The target is the DUF1499 domain-containing protein from a member of the Thermoactinomycetaceae, possibly one domain of a longer chain.

Target sequence: MSGMKRFFSGITETGEHAAETDLKTHYYRARAAEAGERLLQLPKQNPSFKLIHYDQERGEVMFEYKNALGLTHDIVVTIFSITPIRSAVDIHAAIRGRIFDFGWNRKIVRLIYAHLNQTLTTESGA

Starting sequence of the 64-residue minibinder: SKKRVAEVALAFLAFMEKEAREGPNPDRIVTETERFFKEYLAAGGTKEEFIKLMDEVKRKLLSQ

Folding the sequences together gives this model.
């Protein structure tokens, strides 16, 4: 029962204490600006993503993602500077206009982290 | 045809009910929902109808 409610929430967020490993905050040996620059390349690798805005001062990269049904998801990737050479990345994904999601938000989170994992050096959390 | 559209809709509901009973698998649900959507359109249904069906399935499963 509870697994299905989570499934229909329409919003997926990563965090340090997420039960699922794929949804935990990811850490990288990278400056925040470098992580942001790597995220700007994501739409070239995956055209389902469209870059909407990069707010470097706030460490936020905003995308739209169009799923296979043509429904739009709004995505905010937040980059935190932990040290001058270490960053943490969290992702917020929400399906637009609907209050539920059939698993696409989790897939989107995994696609974004996969892109970062391929282009930056990963580190253990904390 | 309307008959095929109804058959696809019932199959989608049955799939989702099975997932709810047996423990939902997010990867399978995404894949199968996209497949049922394509079948629904091929049968003559519309995107708007399928989205409404998704909402009906959600309501039914959450009421159980």
């Amino acid at each position: 029962m509870s697994g299905m409610k989570r499934f229909f929430s329409g919003i997926t967020e990563t965090g340090e204490h997420a039960a699922e490993t794929d949804l935990k905050t990811h850490y990288y040996r990278a400056r925040a600006a470098e992580a942001g620059e790597r995220l700007l390349q994501l739409p070239k690798q995956n055209p389902s993503f469209k870059l909407i805005h990069y707010d470097q001062e706030r460490g936020e990269v905003m995308f739209e993602y169009k799923n296979a049904l043509g429904l739009t998801h709004d995505i905010v990737v937040t980059i935190f500077s932990i040290t001058p050479i270490r960053s943490a990345v969290d992702i917020h994904a929400a399906i637009r206009g609907r209050i539920f999601d059939f698993g696409w938000n989790r897939k989107i989170v995994r696609l974004i982290y996969a892109h970062l994992n391929q282009t930056l050096t990963t580190e253990s959390g904390a | 045809s309307k008959k095929r559209v109804a058959e696809v809709a019932l199959a989608f509901l049955a799939f989702m009910e099975k997932e709810a009973r047996e423990g939902p698998n997010p990867d399978r649900i995404v894949t199968e929902t996209e497949r049922f959507f394509k079948e629904y359109l091929a049968a003559g249904g519309t995107k708007e109808e399928f989205i409404k069906l998704m909402d009906e399935v959600k309501r039914k499963l959450l009421s159980q």

Every structure, contact and effect described here was computed by a structural model; the effects are plausible, but none has been verified by measurement.

## p.Glu34Asp

Glu34 lay on the binder's second helix. In the parent sequence it packed against the target's Ala68 and hydrogen-bonded to the target's Trp104. The mutation kept the negative charge but shortened the side chain by one methylene group.

The candidate ranked worse than the parent sequence, which was retained. Asp34 still packed on Ala68 and still hydrogen-bonded to Trp104, so the listed contacts do not account for the loss. The shorter reach of aspartate may have made the same contacts less favorable.

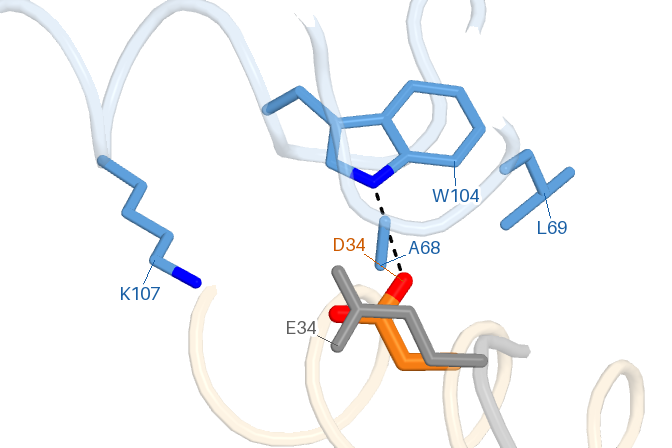
Close-up of p.Glu34Asp with the target's Ala68, Leu69, Trp104 and Lys107; the old side chain is gray, the new one orange and the target's residues blue. Throughout, dashed lines are the polar contacts of just the one model drawn; only those that persist from model to model count as bonds in the text.

## p.Met54Gln

Met54, on the third helix, touched three target residues in the parent sequence: Leu69, Phe102 and Trp104. The mutation replaced its flexible, apolar thioether with a polar amide of similar length.

The modelled interface deteriorated greatly, and the parent sequence stayed in place. Gln54 packed only on Phe102, having lost Leu69 and Trp104. A likely reason is polarity: an amide gains little from greasy and aromatic surroundings and gives up some of its contact with water to sit there.

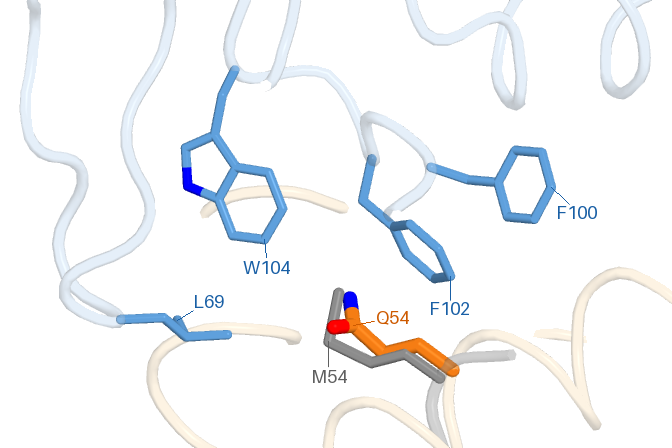
Close-up of p.Met54Gln with the target's Leu69, Phe100, Phe102 and Trp104.

## p.Ile29Phe

Ile29, on the second helix, packed between two aromatic residues of the target, Phe7 and Phe102. The mutation exchanged a compact, branched side chain for a larger aromatic ring.

Predicted binding was weaker than with the parent sequence, so isoleucine was kept. Phe29 still packed on both Phe7 and Phe102, but the binder's Lys58 no longer packed on the target's Phe8. The bigger ring was probably harder to accommodate without shifting its surroundings, though the contacts show this only indirectly.

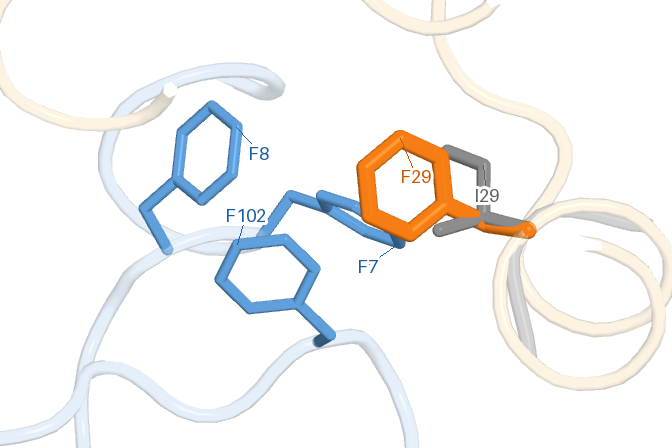
Close-up of p.Ile29Phe with the target's Phe7, Phe8 and Phe102.

## p.Phe12Trp

Phe12, on the first helix, packed on the target's Phe102. The mutation kept an aromatic side chain but made it larger, with a two-ring indole.

The candidate ranked about level with the parent sequence, which was not replaced. Trp12 had no lasting contact with the target. Nearby, the binder's Ile29 gained Met4 and lost Phe7, while Ala20 lost Met4. Since losing the contact with Phe102 cost nothing noticeable, that contact probably contributed little to the prediction.

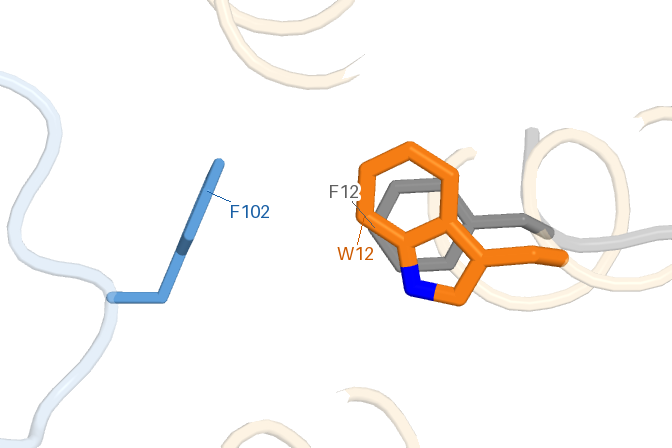
Close-up of p.Phe12Trp with the target's Phe102.

## p.Met16Leu/p.Glu34Leu

Two mutations were made together. Met16, on the first helix, packed on the target's Phe102. Glu34 packed on Ala68 and hydrogen-bonded to Trp104. Leucine at both positions meant a modest change of shape at 16, but the loss of a charged, hydrogen-bonding group at 34.

Predicted binding was far weaker, and the parent sequence was kept. The model could not place this candidate reliably, so its new contacts cannot be read. Leu34 can form no side-chain hydrogen bond to Trp104, which may have mattered, but the pair does not show how the loss was shared.

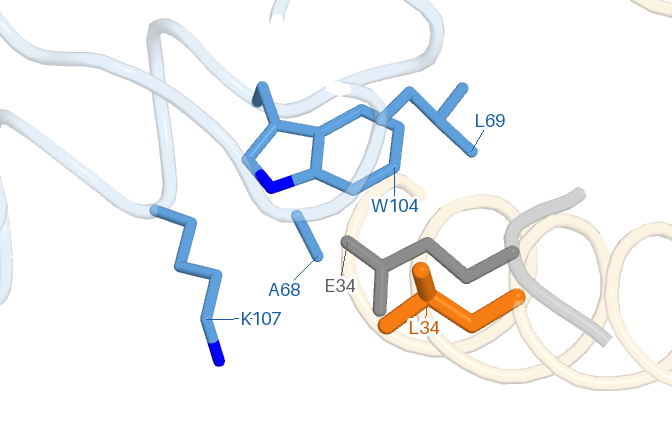
Close-up of p.Glu34Leu with the target's Ala68, Leu69, Trp104 and Lys107.

## p.Pro24Leu/p.Leu61Ile

Pro24 sat in the loop between the first two helices and packed on the target's Gly3 and Met4. Leu61, on the third helix, packed on Phe8. The first mutation introduced a longer, more flexible apolar side chain; the second only moved a branch.

The modelled interface improved, and this candidate became the parent sequence with both mutations. Leu24 packed on Met4 and Phe7, and Ile61 on Met4 and Phe8. Leu62 also gained Met4, while Ala20 lost it. Fuller apolar cover of Met4 and the neighboring phenylalanines is a reasonable explanation, but the two mutations were not separated.

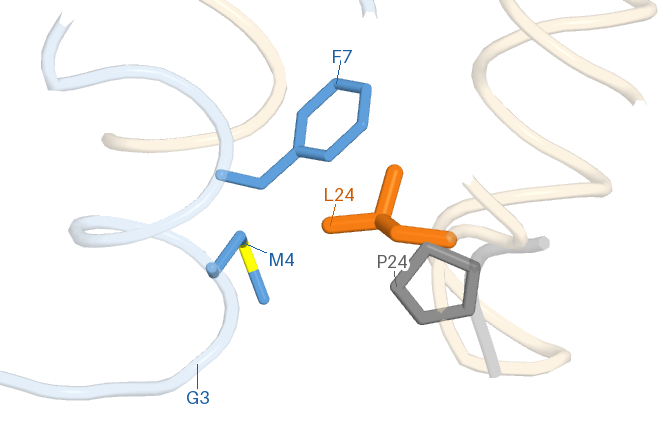
Close-up of p.Pro24Leu with the target's Gly3, Met4 and Phe7.

## p.Ile51Thr

Ile51, on the third helix, made only marginal contact with the target's Leu71 and Phe100 in the new parent sequence. The mutation made the side chain smaller and gave it a hydroxyl group.

The candidate ranked worse, and Ile51 was retained. Thr51 packed on the target's Ile99 instead, while the binder's Met54 lost its packing on Phe100. The polar hydroxyl probably suited this apolar stretch less well than isoleucine's hydrocarbon, even though isoleucine touched it only lightly.

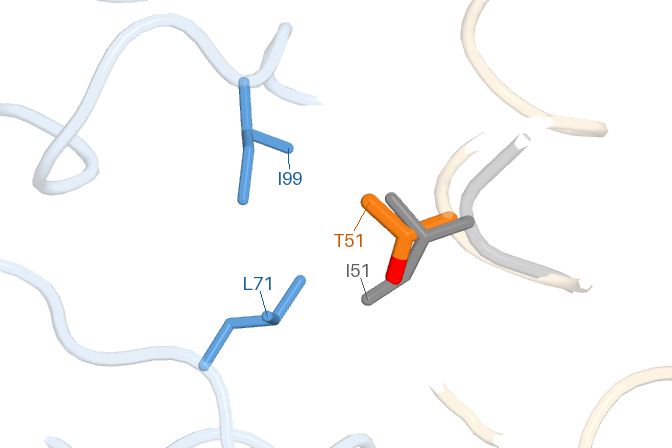
Close-up of p.Ile51Thr with the target's Leu71 and Ile99.

## p.Val57Ile

Val57, also on the third helix, had no lasting contact with the target. The mutation added a single methylene group to an already apolar, branched side chain.

Predicted binding was essentially unchanged, and the parent sequence was kept. Ile57 made no lasting target contact either. With no contact gained or lost, a neutral result is what so small a change away from the interface would be expected to give.

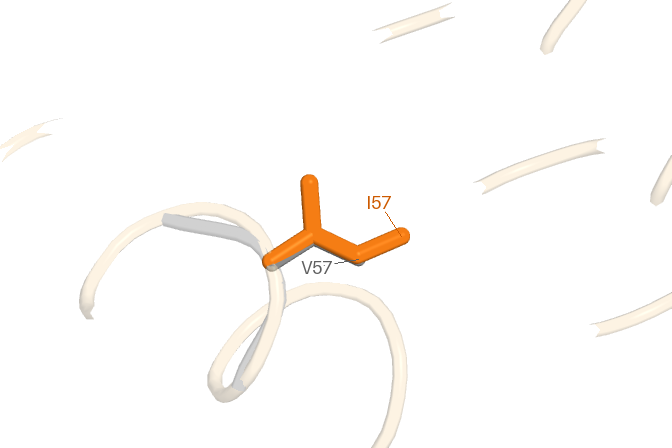
Close-up of p.Val57Ile, with no target residue close enough to be drawn.

## p.Phe12Arg/p.Glu34Asp

Phe12 packed on the target's Phe102. Glu34 packed on Ala68, hydrogen-bonded to Trp104 and, in this parent sequence, also formed a salt bridge with Lys107. The first mutation put a long, positively charged side chain in place of an aromatic ring; the second shortened the acid.

The candidate ranked far worse than the parent sequence, which remained. Its pose was too uncertain for the new contacts to be described. Aspartate at 34 had already been unfavorable alone in the earlier background, and a charged group facing Phe102 may have added to the loss, but this pair cannot apportion it.

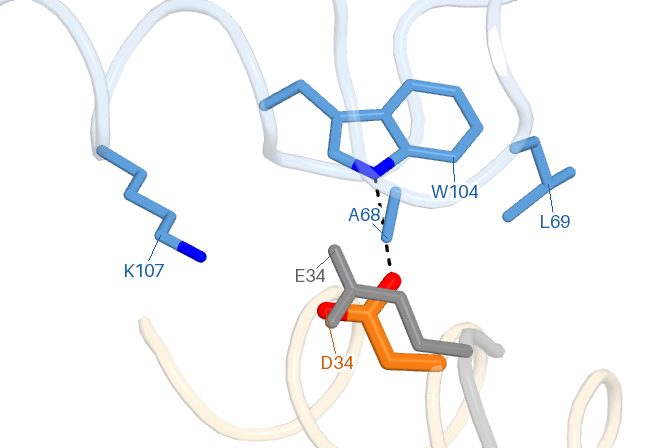
Close-up of p.Glu34Asp with the target's Ala68, Leu69, Trp104 and Lys107.

## p.Glu34Arg

The same glutamate, with its packing on Ala68, hydrogen bond to Trp104 and salt bridge with Lys107, was replaced by arginine. The mutation reversed the charge.

The modelled interface deteriorated sharply, and Glu34 was kept. Arg34 still packed on Ala68, but the hydrogen bond and salt bridge were gone, and its positive charge lay close to that of Lys107. Elsewhere, Pro26 lost Phe7, and Met54 lost Phe100 and Trp104. Repulsion between like charges, in place of attraction, is the likely cause.

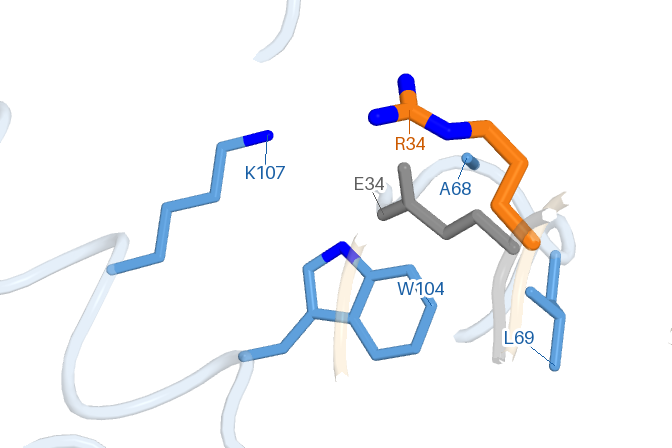
Close-up of p.Glu34Arg with the target's Ala68, Leu69, Trp104 and Lys107.

## p.Met16Ser/p.Leu24Tyr

In the parent sequence, Met16 packed on the target's Phe8 and Phe102, and the loop residue Leu24 packed on Met4 and Phe7. The mutations put a small polar side chain at 16 and a large aromatic one with a hydroxyl group at 24.

The candidate ranked worse, and neither mutation was carried forward. Ser16 retained only a slight touch on Phe102. Tyr24 kept Phe7 but exchanged Met4 for Arg6. The binder's Thr33 and Val57 gained Phe102, while Pro26 and Ile29 lost Phe7 and Met54 lost Phe100. Serine is probably too short to fill methionine's place, but the share due to each mutation is unknown.

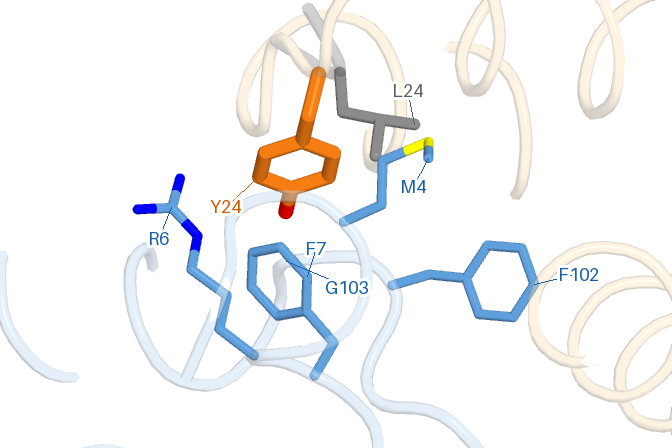
Close-up of p.Leu24Tyr with the target's Met4, Arg6, Phe7, Phe102 and Gly103.

## p.Ile29Gln/p.Met54Val

Ile29 packed on the target's Phe7 and Phe102; Met54 packed on Leu69, Phe100, Phe102 and Trp104. One mutation made position 29 polar, and the other shortened the apolar side chain at 54.

Predicted binding was much weaker, leaving the parent sequence in place. Gln29 only grazed Phe7, Phe100, Phe102 and Gly103, and Val54 kept Phe100 and Phe102 but lost Leu69 and Trp104. Lys58 gained a hydrogen bond to the backbone of Arg98, yet Glu34 lost its salt bridge with Lys107. Reduced apolar contact is the likely theme, with the two contributions unresolved.

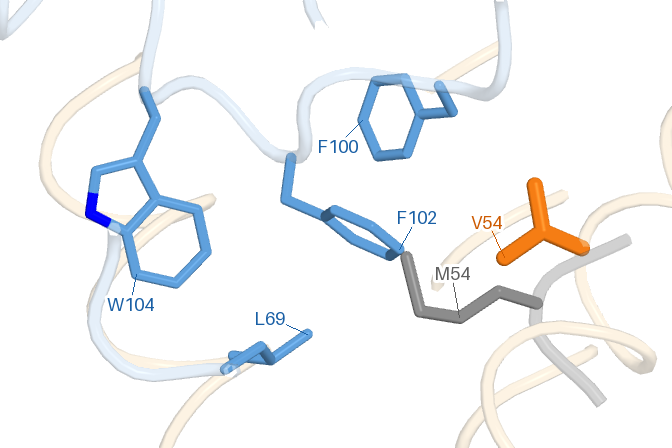
Close-up of p.Met54Val with the target's Leu69, Phe100, Phe102 and Trp104.

## p.Ile29Phe/p.Leu62Val

Ile29 again faced Phe7 and Phe102. Leu62, near the end of the third helix, packed on the target's Met4, Lys5 and Phe8. The pair enlarged the side chain at 29 and trimmed the one at 62.

The candidate ranked worse than the parent sequence, which was retained. Phe29 added Phe8 to its earlier partners, but Val62 lost Met4. The binder's Phe12 lost Phe102, and Leu24 lost Met4. Phenylalanine at 29 had also been unfavorable alone in the starting background, so its bulk may be involved; the effect of Val62 remains unclear.

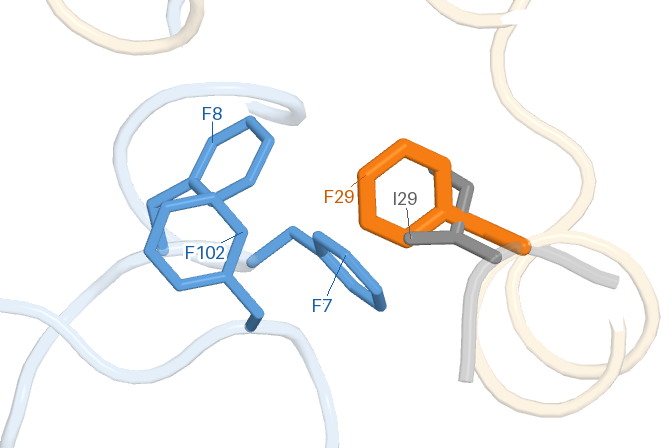
Close-up of p.Ile29Phe with the target's Phe7, Phe8 and Phe102.

## p.Met54Tyr

Met54 still packed on Leu69, Phe100, Phe102 and Trp104. The mutation replaced it with a bulky, more rigid aromatic side chain carrying a hydroxyl group.

The modelled interface became far worse, and methionine was kept. On paper Tyr54 looked well connected: it packed on Ile99, Phe100, Phe102 and Trp104, and hydrogen-bonded to the backbone of Phe100 and Phe102. However, it lost Leu69, while Phe12 lost Phe102 and Ile29 lost Phe7. Its bulk may have disturbed the surrounding packing, though the contacts alone do not explain so large a drop.

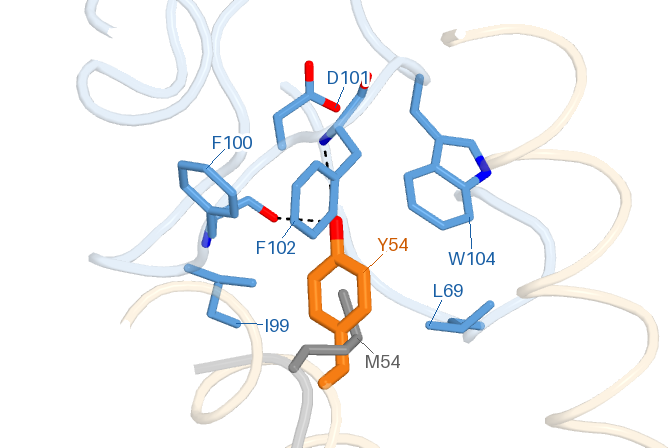
Close-up of p.Met54Tyr with the target's Leu69, Ile99, Phe100, Asp101, Phe102 and Trp104.

## p.Pro26Ser

Pro26, at the start of the second helix, packed on the target's Phe7 and Arg106. The mutation replaced its apolar ring with a small hydroxyl-bearing side chain.

The candidate ranked better, and Ser26 was carried into the new parent sequence. Ser26 packed on Arg106 and hydrogen-bonded to Arg110, although the contact with Phe7 and the salt bridge between Glu34 and Lys107 were lost. A polar group beside two arginines can form hydrogen bonds that proline's side chain cannot, which probably outweighed those losses.

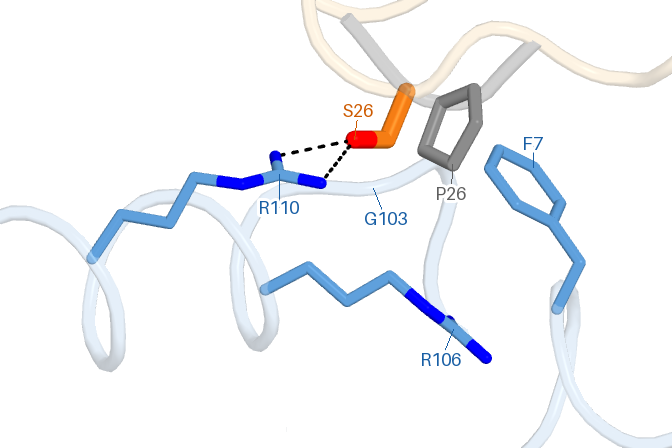
Close-up of p.Pro26Ser with the target's Phe7, Gly103, Arg106 and Arg110.

## p.Phe12Tyr

Phe12 packed on the target's Phe102, as before. The mutation added a hydroxyl group to the ring and changed little else.

Predicted binding stayed about the same, and phenylalanine was retained. Tyr12 packed on Phe102 just as its predecessor had, and no new hydrogen bond to the target appeared. The added hydroxyl therefore seems to have brought neither a useful partner nor a noticeable penalty.

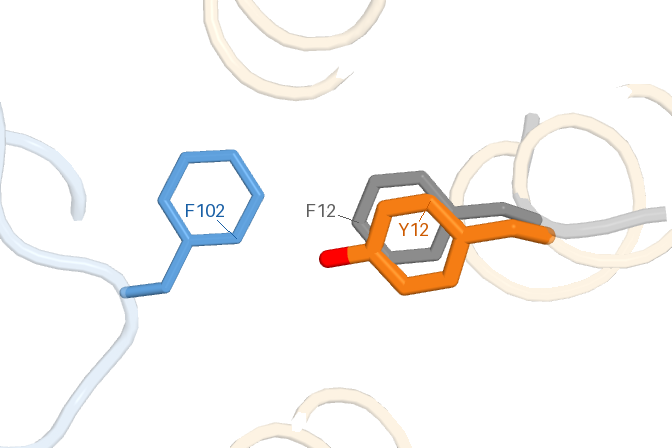
Close-up of p.Phe12Tyr with the target's Phe102.

## p.Lys58Ala

Lys58, on the third helix, packed on three aromatic residues of the target: Phe8, Phe100 and Phe102. The mutation removed its long, positively charged chain and left a single methyl group.

The modelled interface improved, and Ala58 joined the parent sequence. It still packed on the same three phenylalanines. Leu24 gained Phe8, Arg59 gained Phe100 and Asp55 gained a salt bridge with Arg98, while Met54 lost Phe100. A small apolar residue probably fitted among the aromatic rings more easily than a charged one and left its neighbors more room.

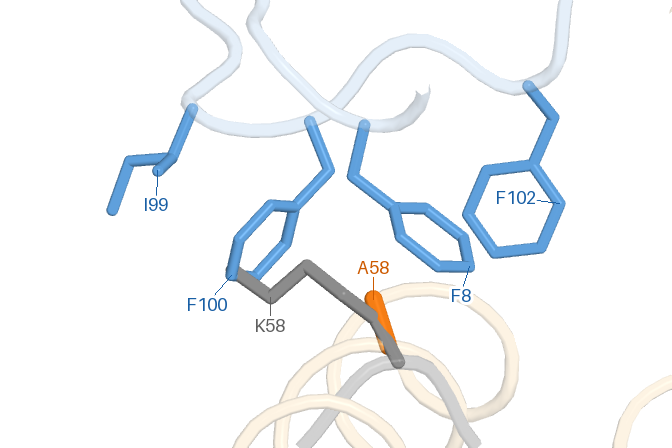
Close-up of p.Lys58Ala with the target's Phe8, Ile99, Phe100 and Phe102.

## The final sequence

The best candidate carried p.Pro24Leu/p.Leu61Ile/p.Pro26Ser/p.Lys58Ala, and its predicted binding was far stronger than that of the starting sequence.

Final binder sequence: SKKRVAEVALAFLAFMEKEAREGLNSDRIVTETERFFKEYLAAGGTKEEFIKLMDEVARKILSQ

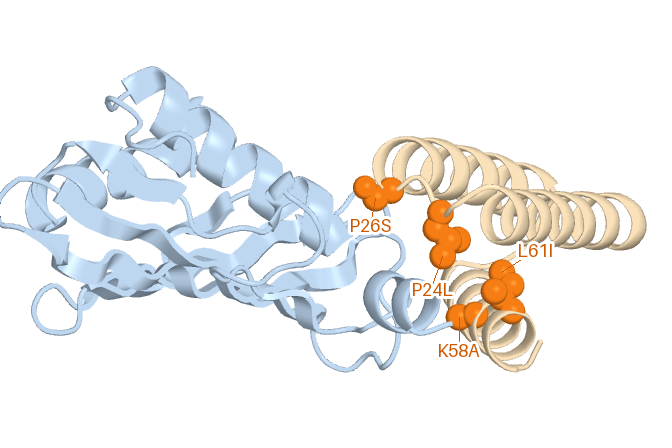
The whole final complex, with the target in pale blue, the binder in pale orange and the side chains that differ from the start as orange spheres.

## What this target wants from a binder

The predictions favor an apolar core bordered by well-placed polar groups. Position 54 needs a flexible, apolar side chain: methionine reached Leu69, Phe102 and Trp104, while glutamine and tyrosine each ranked far worse. Valine also did badly there, though only alongside a change at 29. Position 29 favors isoleucine over phenylalanine; glutamine was tested only in that same pair.

Position 34 calls for glutamate, close to Trp104 and Lys107. Shortening it was unfavorable and reversing its charge much more so. At 26, beside Arg106 and Arg110, a small polar serine was preferred to proline. At 58, among Phe8, Phe100 and Phe102, a small alanine was preferred to lysine.

Leucine at 24 and isoleucine at 61 helped as a pair, covering Met4, Phe7 and Phe8, but their separate worth is unknown. Isoleucine was better than threonine at 51. Position 12 tolerated any of the three aromatic residues, and 57 accepted valine or isoleucine, so neither looks like a promising place to seek gains.

Best avoided are positive charge near Lys107, polar groups in the apolar core and extra bulk where the packing is already close. Other contacts, such as Asp27 with Arg110 and Phe37 and Phe50 with Leu69, were present in the final model but never tested by mutation, so their importance remains open.